Side-chain replacements in a minibinder against an Eggerthellaceae response regulator

Target, a response regulator transcription factor from Eggerthellaceae (possibly a single domain of it): SRRGHRRVRQPPCARWWSAPKAPTPPVPPEKARAGRFKRACEQVANRYLLSKKETEVLFLLAKGRNAAYIQEQLYISEGTARTHMRHIYKKLDIHTQQELMDLVETANGE

Starting minibinder, 63 residues: MSLEEQKREVMEANVDWVMENSTSPADGLRVLREEASEMPPEELDPSMYLEMKKMILEKYAQQ

Folding the sequences together gives this model.
């Protein structure tokens, strides 16, 4: 058959869409964390008065991305990426990417 | 991106920083000097430095 049953047949496969089988509580944690992470980055950018470009770079740095990835994603040169990183570090009064990630994590708990 | 475009992009990012962090032309040139001291030599040559000074003074003159 087949079994063709296909118990899977058709039209109302609504059971798969509405049945709370399972996963109701297992919220997709990646989406929930992504939303809070983005908000935390925005809070940092607003608190420390980062420019629009600096905010875009902050987001990638806070994810742990390196300068090469930032260059590719934002379509900017290496020198420009390093310039934005230096200015971000000055505004946040930090010296390393780890400190930046820690700062964002602190805002994430707020 | 060509080398000239890359240099222009770097200059504009630094000039924007200077304008954001200074209140007069003289203050702007002082901020630029601080930025230049923190840039690796391969990212800044004398012609870029002179051009940034010119860009800063021009922006203040337009205010």

The site comprises target residues K53, E54, G79, T80, R82, T83, H84, R86, H87, K90 and K91 in helices, and S51, Y75, I76 and S77 in loops. The binder meets it with helix 1, helix 2 and a loop. Below, target residues are labeled as such, and all others are the binder's. All structures are computer models, and all effects on binding are predicted from them rather than measured. Each design is built from and compared with the incumbent, the best design so far.

1. Q6I replaces a helix 1 glutamine that rests against target S77. The modeled complex suggests much looser binding than for the incumbent, the starting design. I6 still touches target S77, so the contacts do not explain the loss. The replacement is dropped.

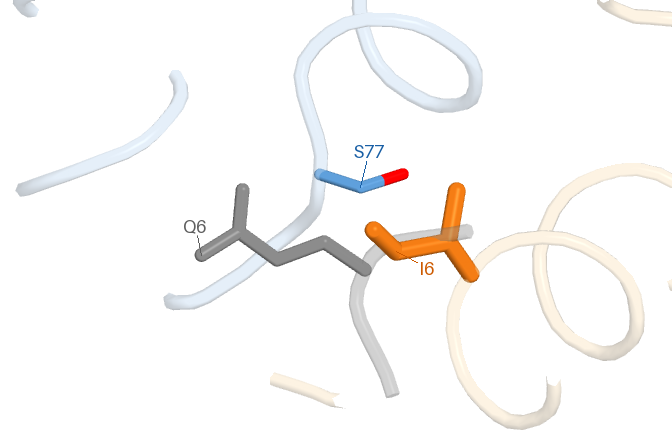
Q6I beside target S77, with the old side chain in gray, the new one in orange and target residues in blue. Throughout, dashed lines are the polar contacts of just the one model drawn; only those that persist from model to model count as bonds in the text.

2. A26L enlarges a helix 2 residue with no consistent target contact. The variant's predicted engagement with the target remains about steady, and the incumbent stays. L26 makes no lasting contact either, which probably accounts for the neutral result. Elsewhere, A13 settles against target T83 without evident benefit.

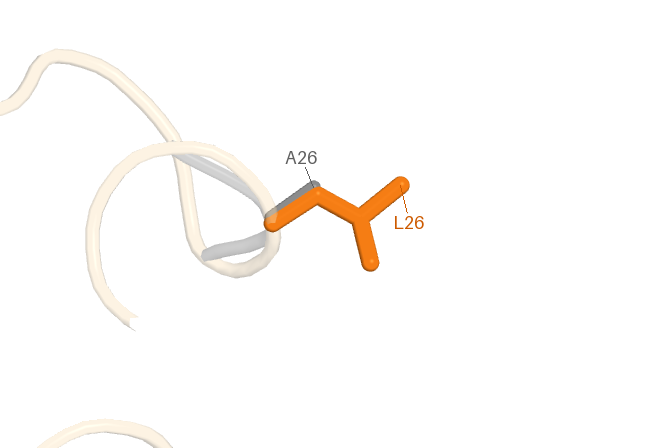
A26L, with the old binder laid onto the new pose and no target residue near enough to draw.

3. V10E puts a carboxylate on helix 1 where valine lies against target G79. The replacement is expected to weaken binding and is not kept. E10 retains that contact and adds a hydrogen bond to target T80 involving the backbone. A plausible reading is that the surface at a glycine suits a compact nonpolar group, and that the new bond does not repay the cost of partly desolvating a charge.

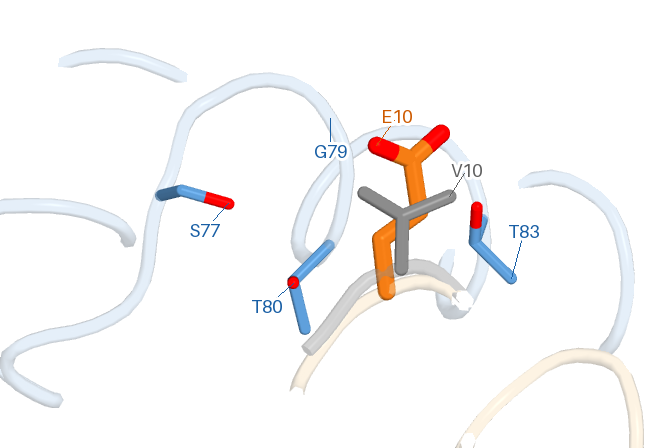
V10E with target S77, G79, T80 and T83.

4. Q6M, E9Q and E20K alter helix 1 together. Q6 touches target S77. E9 lies against target I76 and T80 and hydrogen bonds to target S77 and T80, including the serine's backbone. E20 pairs with target K91 but sits near the like charge of target E54. Scoring this design suggests far poorer binding, and it is discarded. No reliable pose emerges. Losing carboxylates from both ends of the helix's contact face may be responsible, but the individual effects cannot be separated.

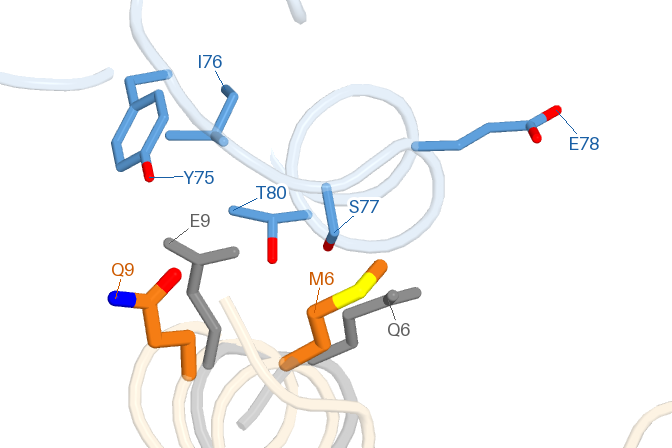
E9Q and Q6M laid onto the earlier pose, with target Y75, I76, S77, E78 and T80.

5. Q6L places leucine where glutamine meets target S77. The modeled complex points to much looser binding, so Q6 stays. Like isoleucine, leucine preserves the contact, leaving the loss unexplained by contacts alone. That both isomers fare badly hints that glutamine's polarity matters more than where the side chain branches.

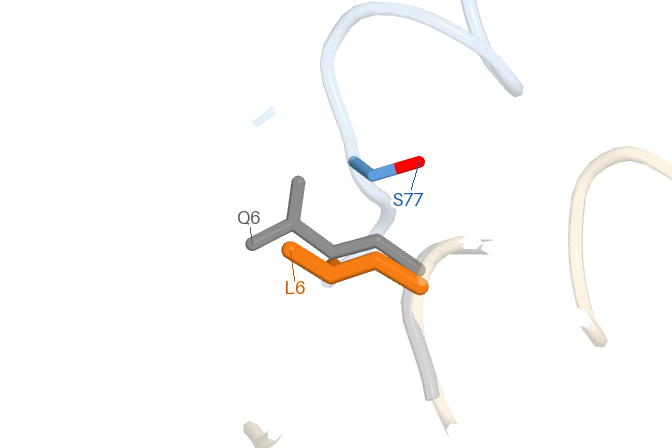
Q6L beside target S77, with the old binder laid onto the new pose.

6. E38P replaces a helix 2 glutamate that forms salt bridges with target R86 and K90. The variant's predicted engagement fades sharply, and the incumbent stands. The binder cannot be placed with confidence. Proline removes the charge and lacks the backbone NH used in helical hydrogen bonding, so lost pairing and a distorted helix are both possible causes.

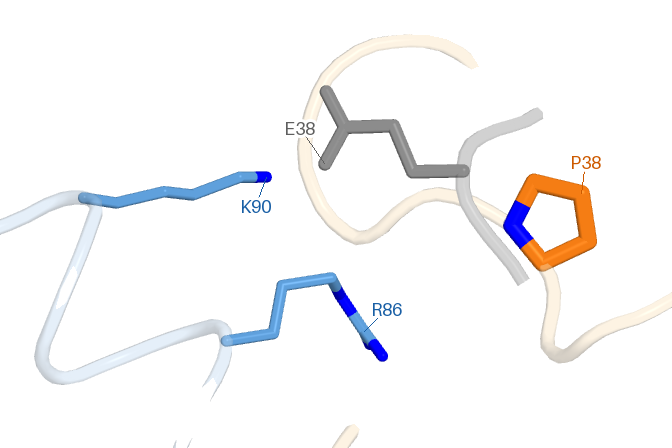
E38P laid onto the earlier pose, with target R86 and K90.

7. M1Q, A13Q and E20R come together. The terminal M1 grazes target Y75; on helix 1, A13 lightly touches target T83, H84 and H87, and E20 pairs with target K91 near target E54. The combination is expected to weaken binding greatly and is dropped. Its bound position is uncertain. Arginine might complement target E54 but would also face target K91, and glutamine may crowd the space around position 13. Neither explanation is isolated.

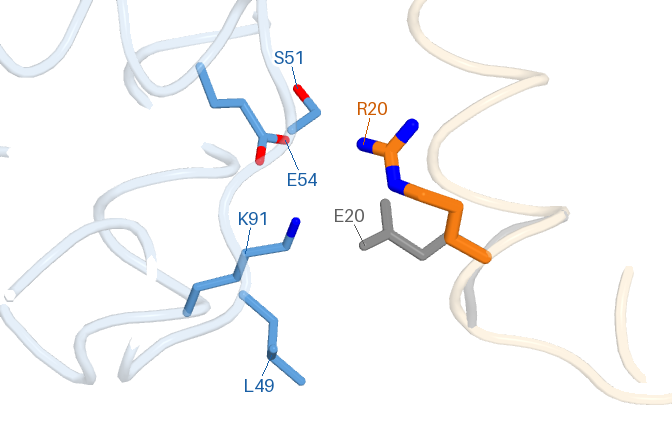
E20R laid onto the earlier pose, with target L49, S51, E54 and K91.

8. N14E, W17Y and E43D span helix 1 and the loop. N14 hydrogen bonds to target R86, W17 lies against target H87, K90 and K91, and the loop's E43 pairs with target R82. Scoring this design suggests better binding, and it becomes the incumbent with all three replacements. E14 forms a salt bridge with target R86, hydrogen bonds to target H87 and touches target T83. Y17 keeps target H87 and K91 but leaves target K90, against which E38 now rests, while D43 preserves the bridge to target R82. An added carboxylate facing a basic surface is a plausible source of the gain, although the credit belongs to the set.

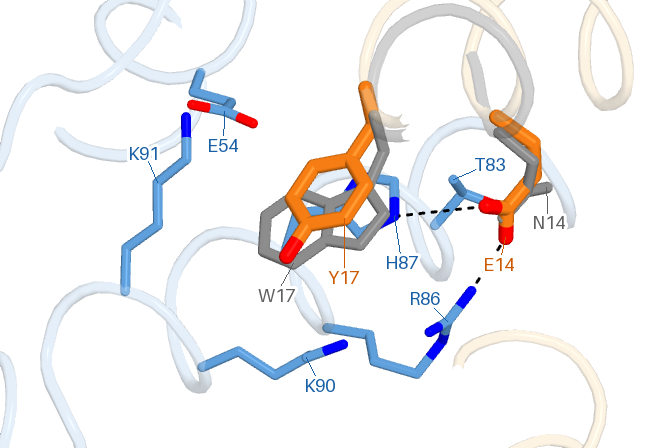
W17Y and N14E with target E54, T83, R86, H87, K90 and K91.

9. Y17W, E35Y and E38Q restore tryptophan and neutralize two helix 2 acids. Y17 touches target H87 and K91. Both glutamates pair with target R86 and K90, and E35 also hydrogen bonds to target H87. Modeling suggests much looser binding than for the new incumbent, which is retained. No dependable pose is found. Because the starting design accommodates W17, the lost charges are the likelier cause.

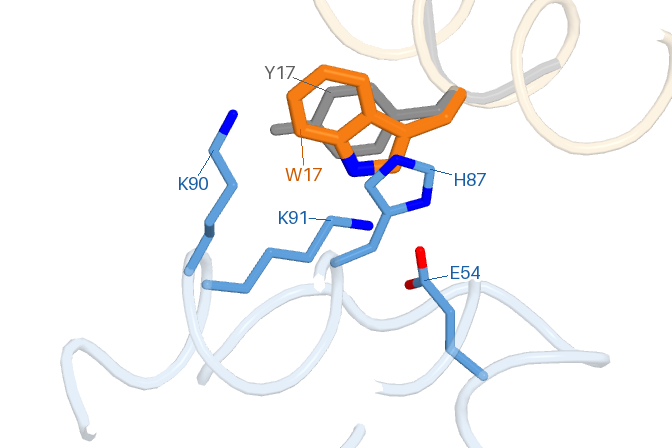
Y17W laid onto the earlier pose, with target E54, H87, K90 and K91.

10. E9K, A13E and E35M redistribute charge across both helices. E9 hydrogen bonds to target S77 and T80, A13 skims target T83, H84 and H87, and E35 engages target R86, H87 and K90. The variant's engagement is predicted to fade steeply, and it is set aside. Its contacts cannot be assigned. The new acid at position 13 apparently does not make up for those removed, and may itself fit poorly.

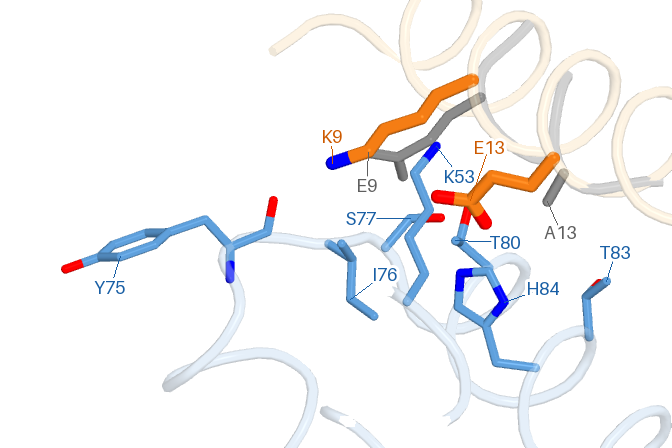
E9K and A13E laid onto the earlier pose, with target K53, Y75, I76, S77, T80, T83 and H84.

11. E9I, A13K and E35Q change the same positions, which lie by target S77, T83 and R86, respectively. They are expected to weaken binding severely and are not carried forward. Again the placement is unresolved. Isoleucine cannot reproduce the side-chain hydrogen bonds of E9, glutamine cannot form salt bridges, and lysine brings positive charge toward a basic surface; any of these could contribute.

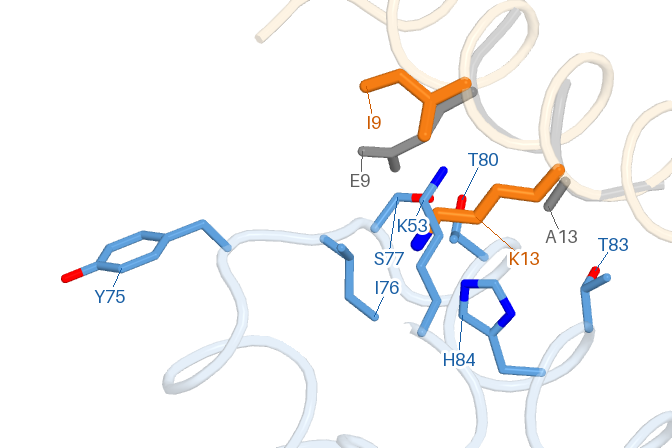
E9I and A13K laid onto the earlier pose, with target K53, Y75, I76, S77, T80, T83 and H84.

12. E9V alone replaces the glutamate that touches target I76 and hydrogen bonds to target S77 and T80. Scoring it suggests far poorer binding, so E9 stays. The model settles on no trustworthy pose. Valine is short and nonpolar, and its effect in isolation supports the inference that the hydrogen bonds of E9 anchor helix 1.

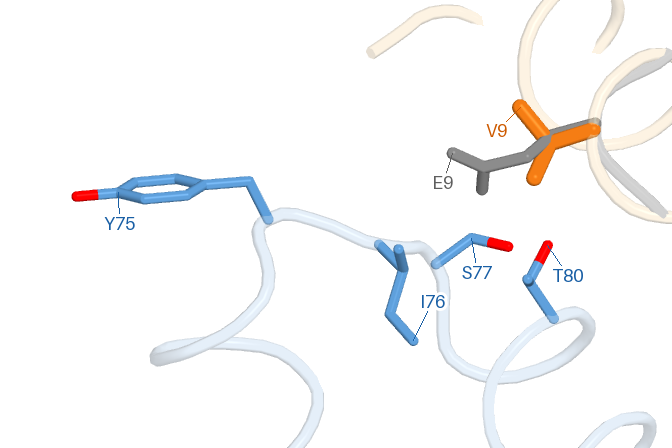
E9V laid onto the earlier pose, with target Y75, I76, S77 and T80.

13. E42Q neutralizes a loop glutamate that has no persistent target contact. The modeled complex suggests tighter binding, and this design becomes the incumbent. Q42 now rests against target R82, the salt-bridge partner of D43. Removing a charge next to D43 may ease repulsion within the acidic loop and let it settle against the arginine.

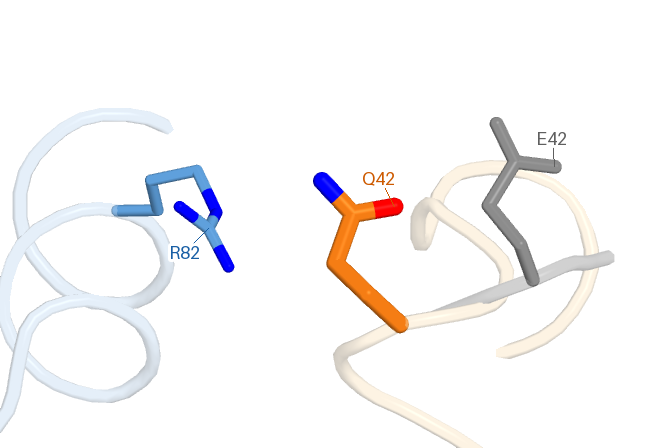
E42Q beside target R82, with the old binder laid onto the new pose.

14. D16S replaces a helix 1 aspartate that pairs with target K53 in the incumbent. The variant's computed engagement is essentially steady, and D16 is retained. S16 has no stable target contact. The lost salt bridge seems to contribute little, perhaps because water competes for it at the edge of the interface.

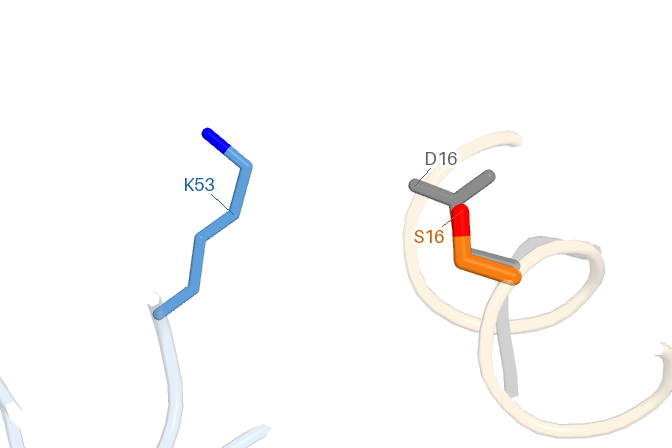
D16S with target K53.

15. E35A truncates the helix 2 glutamate that pairs with target R86 and K90 and hydrogen bonds to target H87. It is expected to weaken binding and is dropped. A35 only brushes target R86. M39 gains contact with that arginine, but E38 loses its bridge to it, E14 leaves target T83, and Q42 leaves target R82. E35 therefore appears to help hold the surrounding contacts in register.

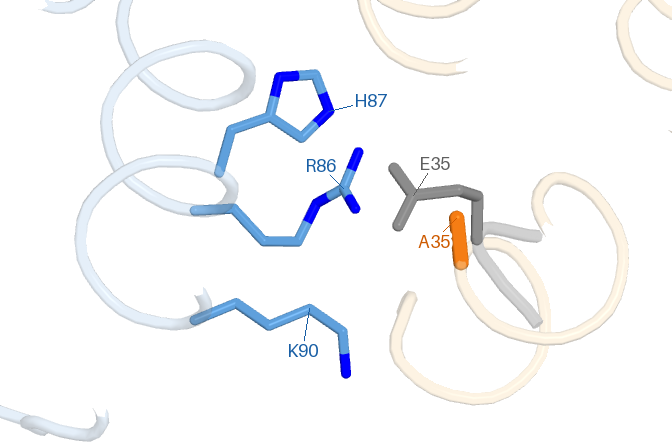
E35A with target R86, H87 and K90.

16. E35P puts proline in place of the same partner of target R86, H87 and K90. Scoring suggests far poorer binding, and the incumbent stays. Unlike the alanine variant, this one has no credible pose. Both lack the carboxylate, so the further loss probably reflects disruption of helix 2.

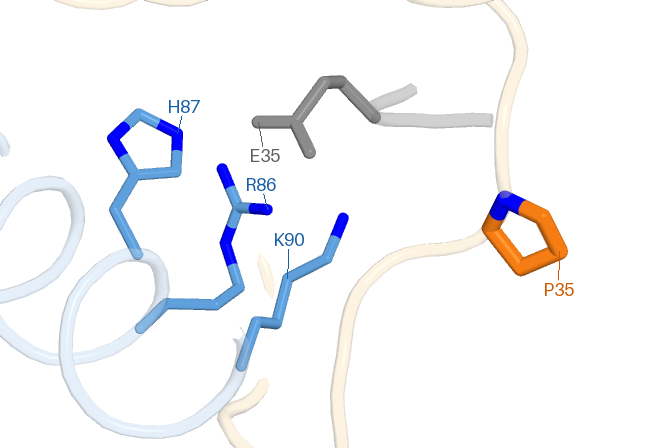
E35P laid onto the earlier pose, with target R86, H87 and K90.

17. Q6R, E9L and E35R replace the helix 1 residues that meet target S77, along with the helix 2 acid facing target R86 and K90. Modeling indicates much looser binding, and the design is discarded. No bound arrangement is well supported. Single replacements show each position to be sensitive, and R35 would presumably be repelled by the basic surface, but the loss cannot be apportioned.

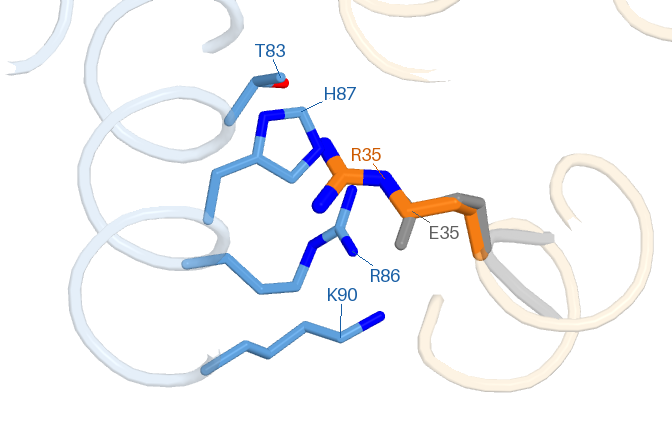
E35R laid onto the earlier pose, with target T83, R86, H87 and K90.

18. E14A, N21K and Q42N affect helix 1 and the loop. E14 engages target T83, R86 and H87, N21 just reaches target K91, and Q42 lies against target R82. The variant's predicted engagement falls away steeply, so none of the replacements is kept. Its pose is indeterminate. Loss of the E14 carboxylate is a reasonable suspect, though a lysine near target K91 and a shorter amide at position 42 could also matter.

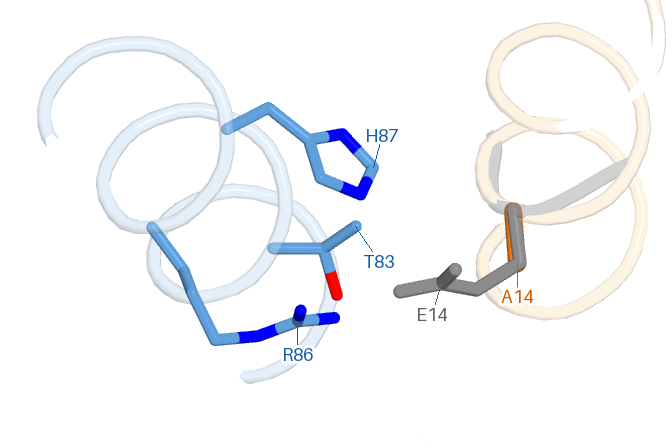
E14A laid onto the earlier pose, with target T83, R86 and H87.

19. E14F substitutes an aromatic ring for the helix 1 glutamate that contacts target T83, R86 and H87. It is expected to weaken binding greatly, and E14 stays. The model gives no reliable placement. Asparagine and glutamate both offer target R86 a polar partner, whereas phenylalanine cannot match those bonds and may be too bulky.

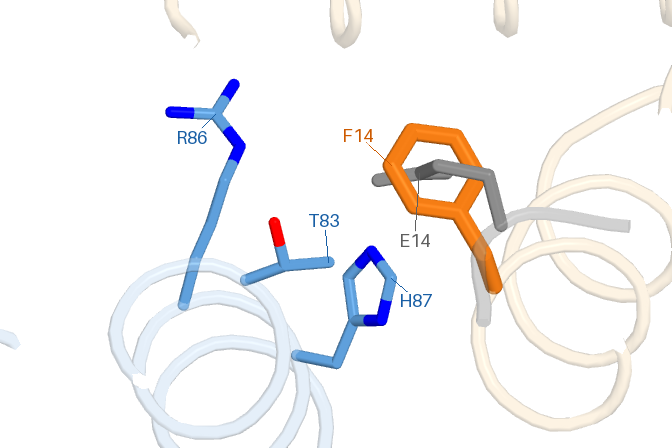
E14F with target T83, R86 and H87.

The best design overall is design 13, which carries N14E, W17Y, E42Q and E43D. Its interface is modeled with confidence, and its predicted binding is far better than that of the starting design.

Final sequence: MSLEEQKREVMEAEVDYVMENSTSPADGLRVLREEASEMPPQDLDPSMYLEMKKMILEKYAQQ

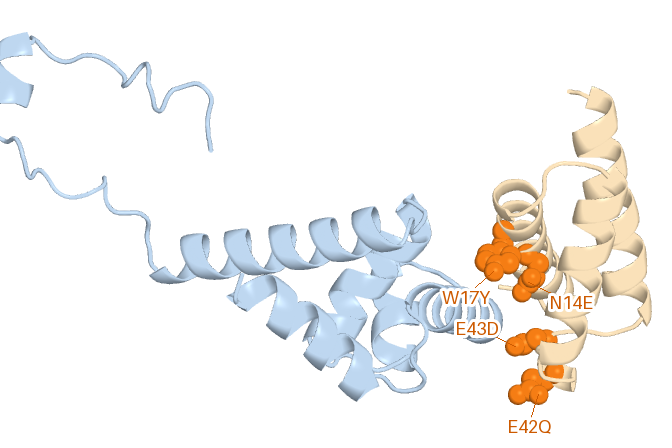
The whole final complex, with the target in pale blue, the binder in pale orange and the side chains that differ from the start as orange spheres.

The predictions favor a cluster of carboxylates facing target R86, H87 and K90, supplied by E14, E35 and E38. The evidence is cleanest for E35, since the single replacements at positions 14 and 38 also introduce bulk or proline. Around target S77, G79 and T80, they favor a hydrogen-bonding glutamate at position 9, glutamine over branched hydrocarbons at position 6, and valine over glutamate at position 10.

An aromatic residue at position 17 covers target H87 and K91, although tyrosine is not separately shown to surpass tryptophan. At target R82, the preferred loop combines a neutral glutamine at position 42 with an acid at position 43. Negative charge thus appears useful only where it is well placed: position 42 does better without it, and position 16 is largely indifferent. A13 and E20 are reasonable to keep, though they are tested only in combinations. The predictions disfavor proline at positions 35 and 38 of helix 2, hydrophobic replacements at positions 6, 9 and 14, and designs that neutralize or reverse the central acids.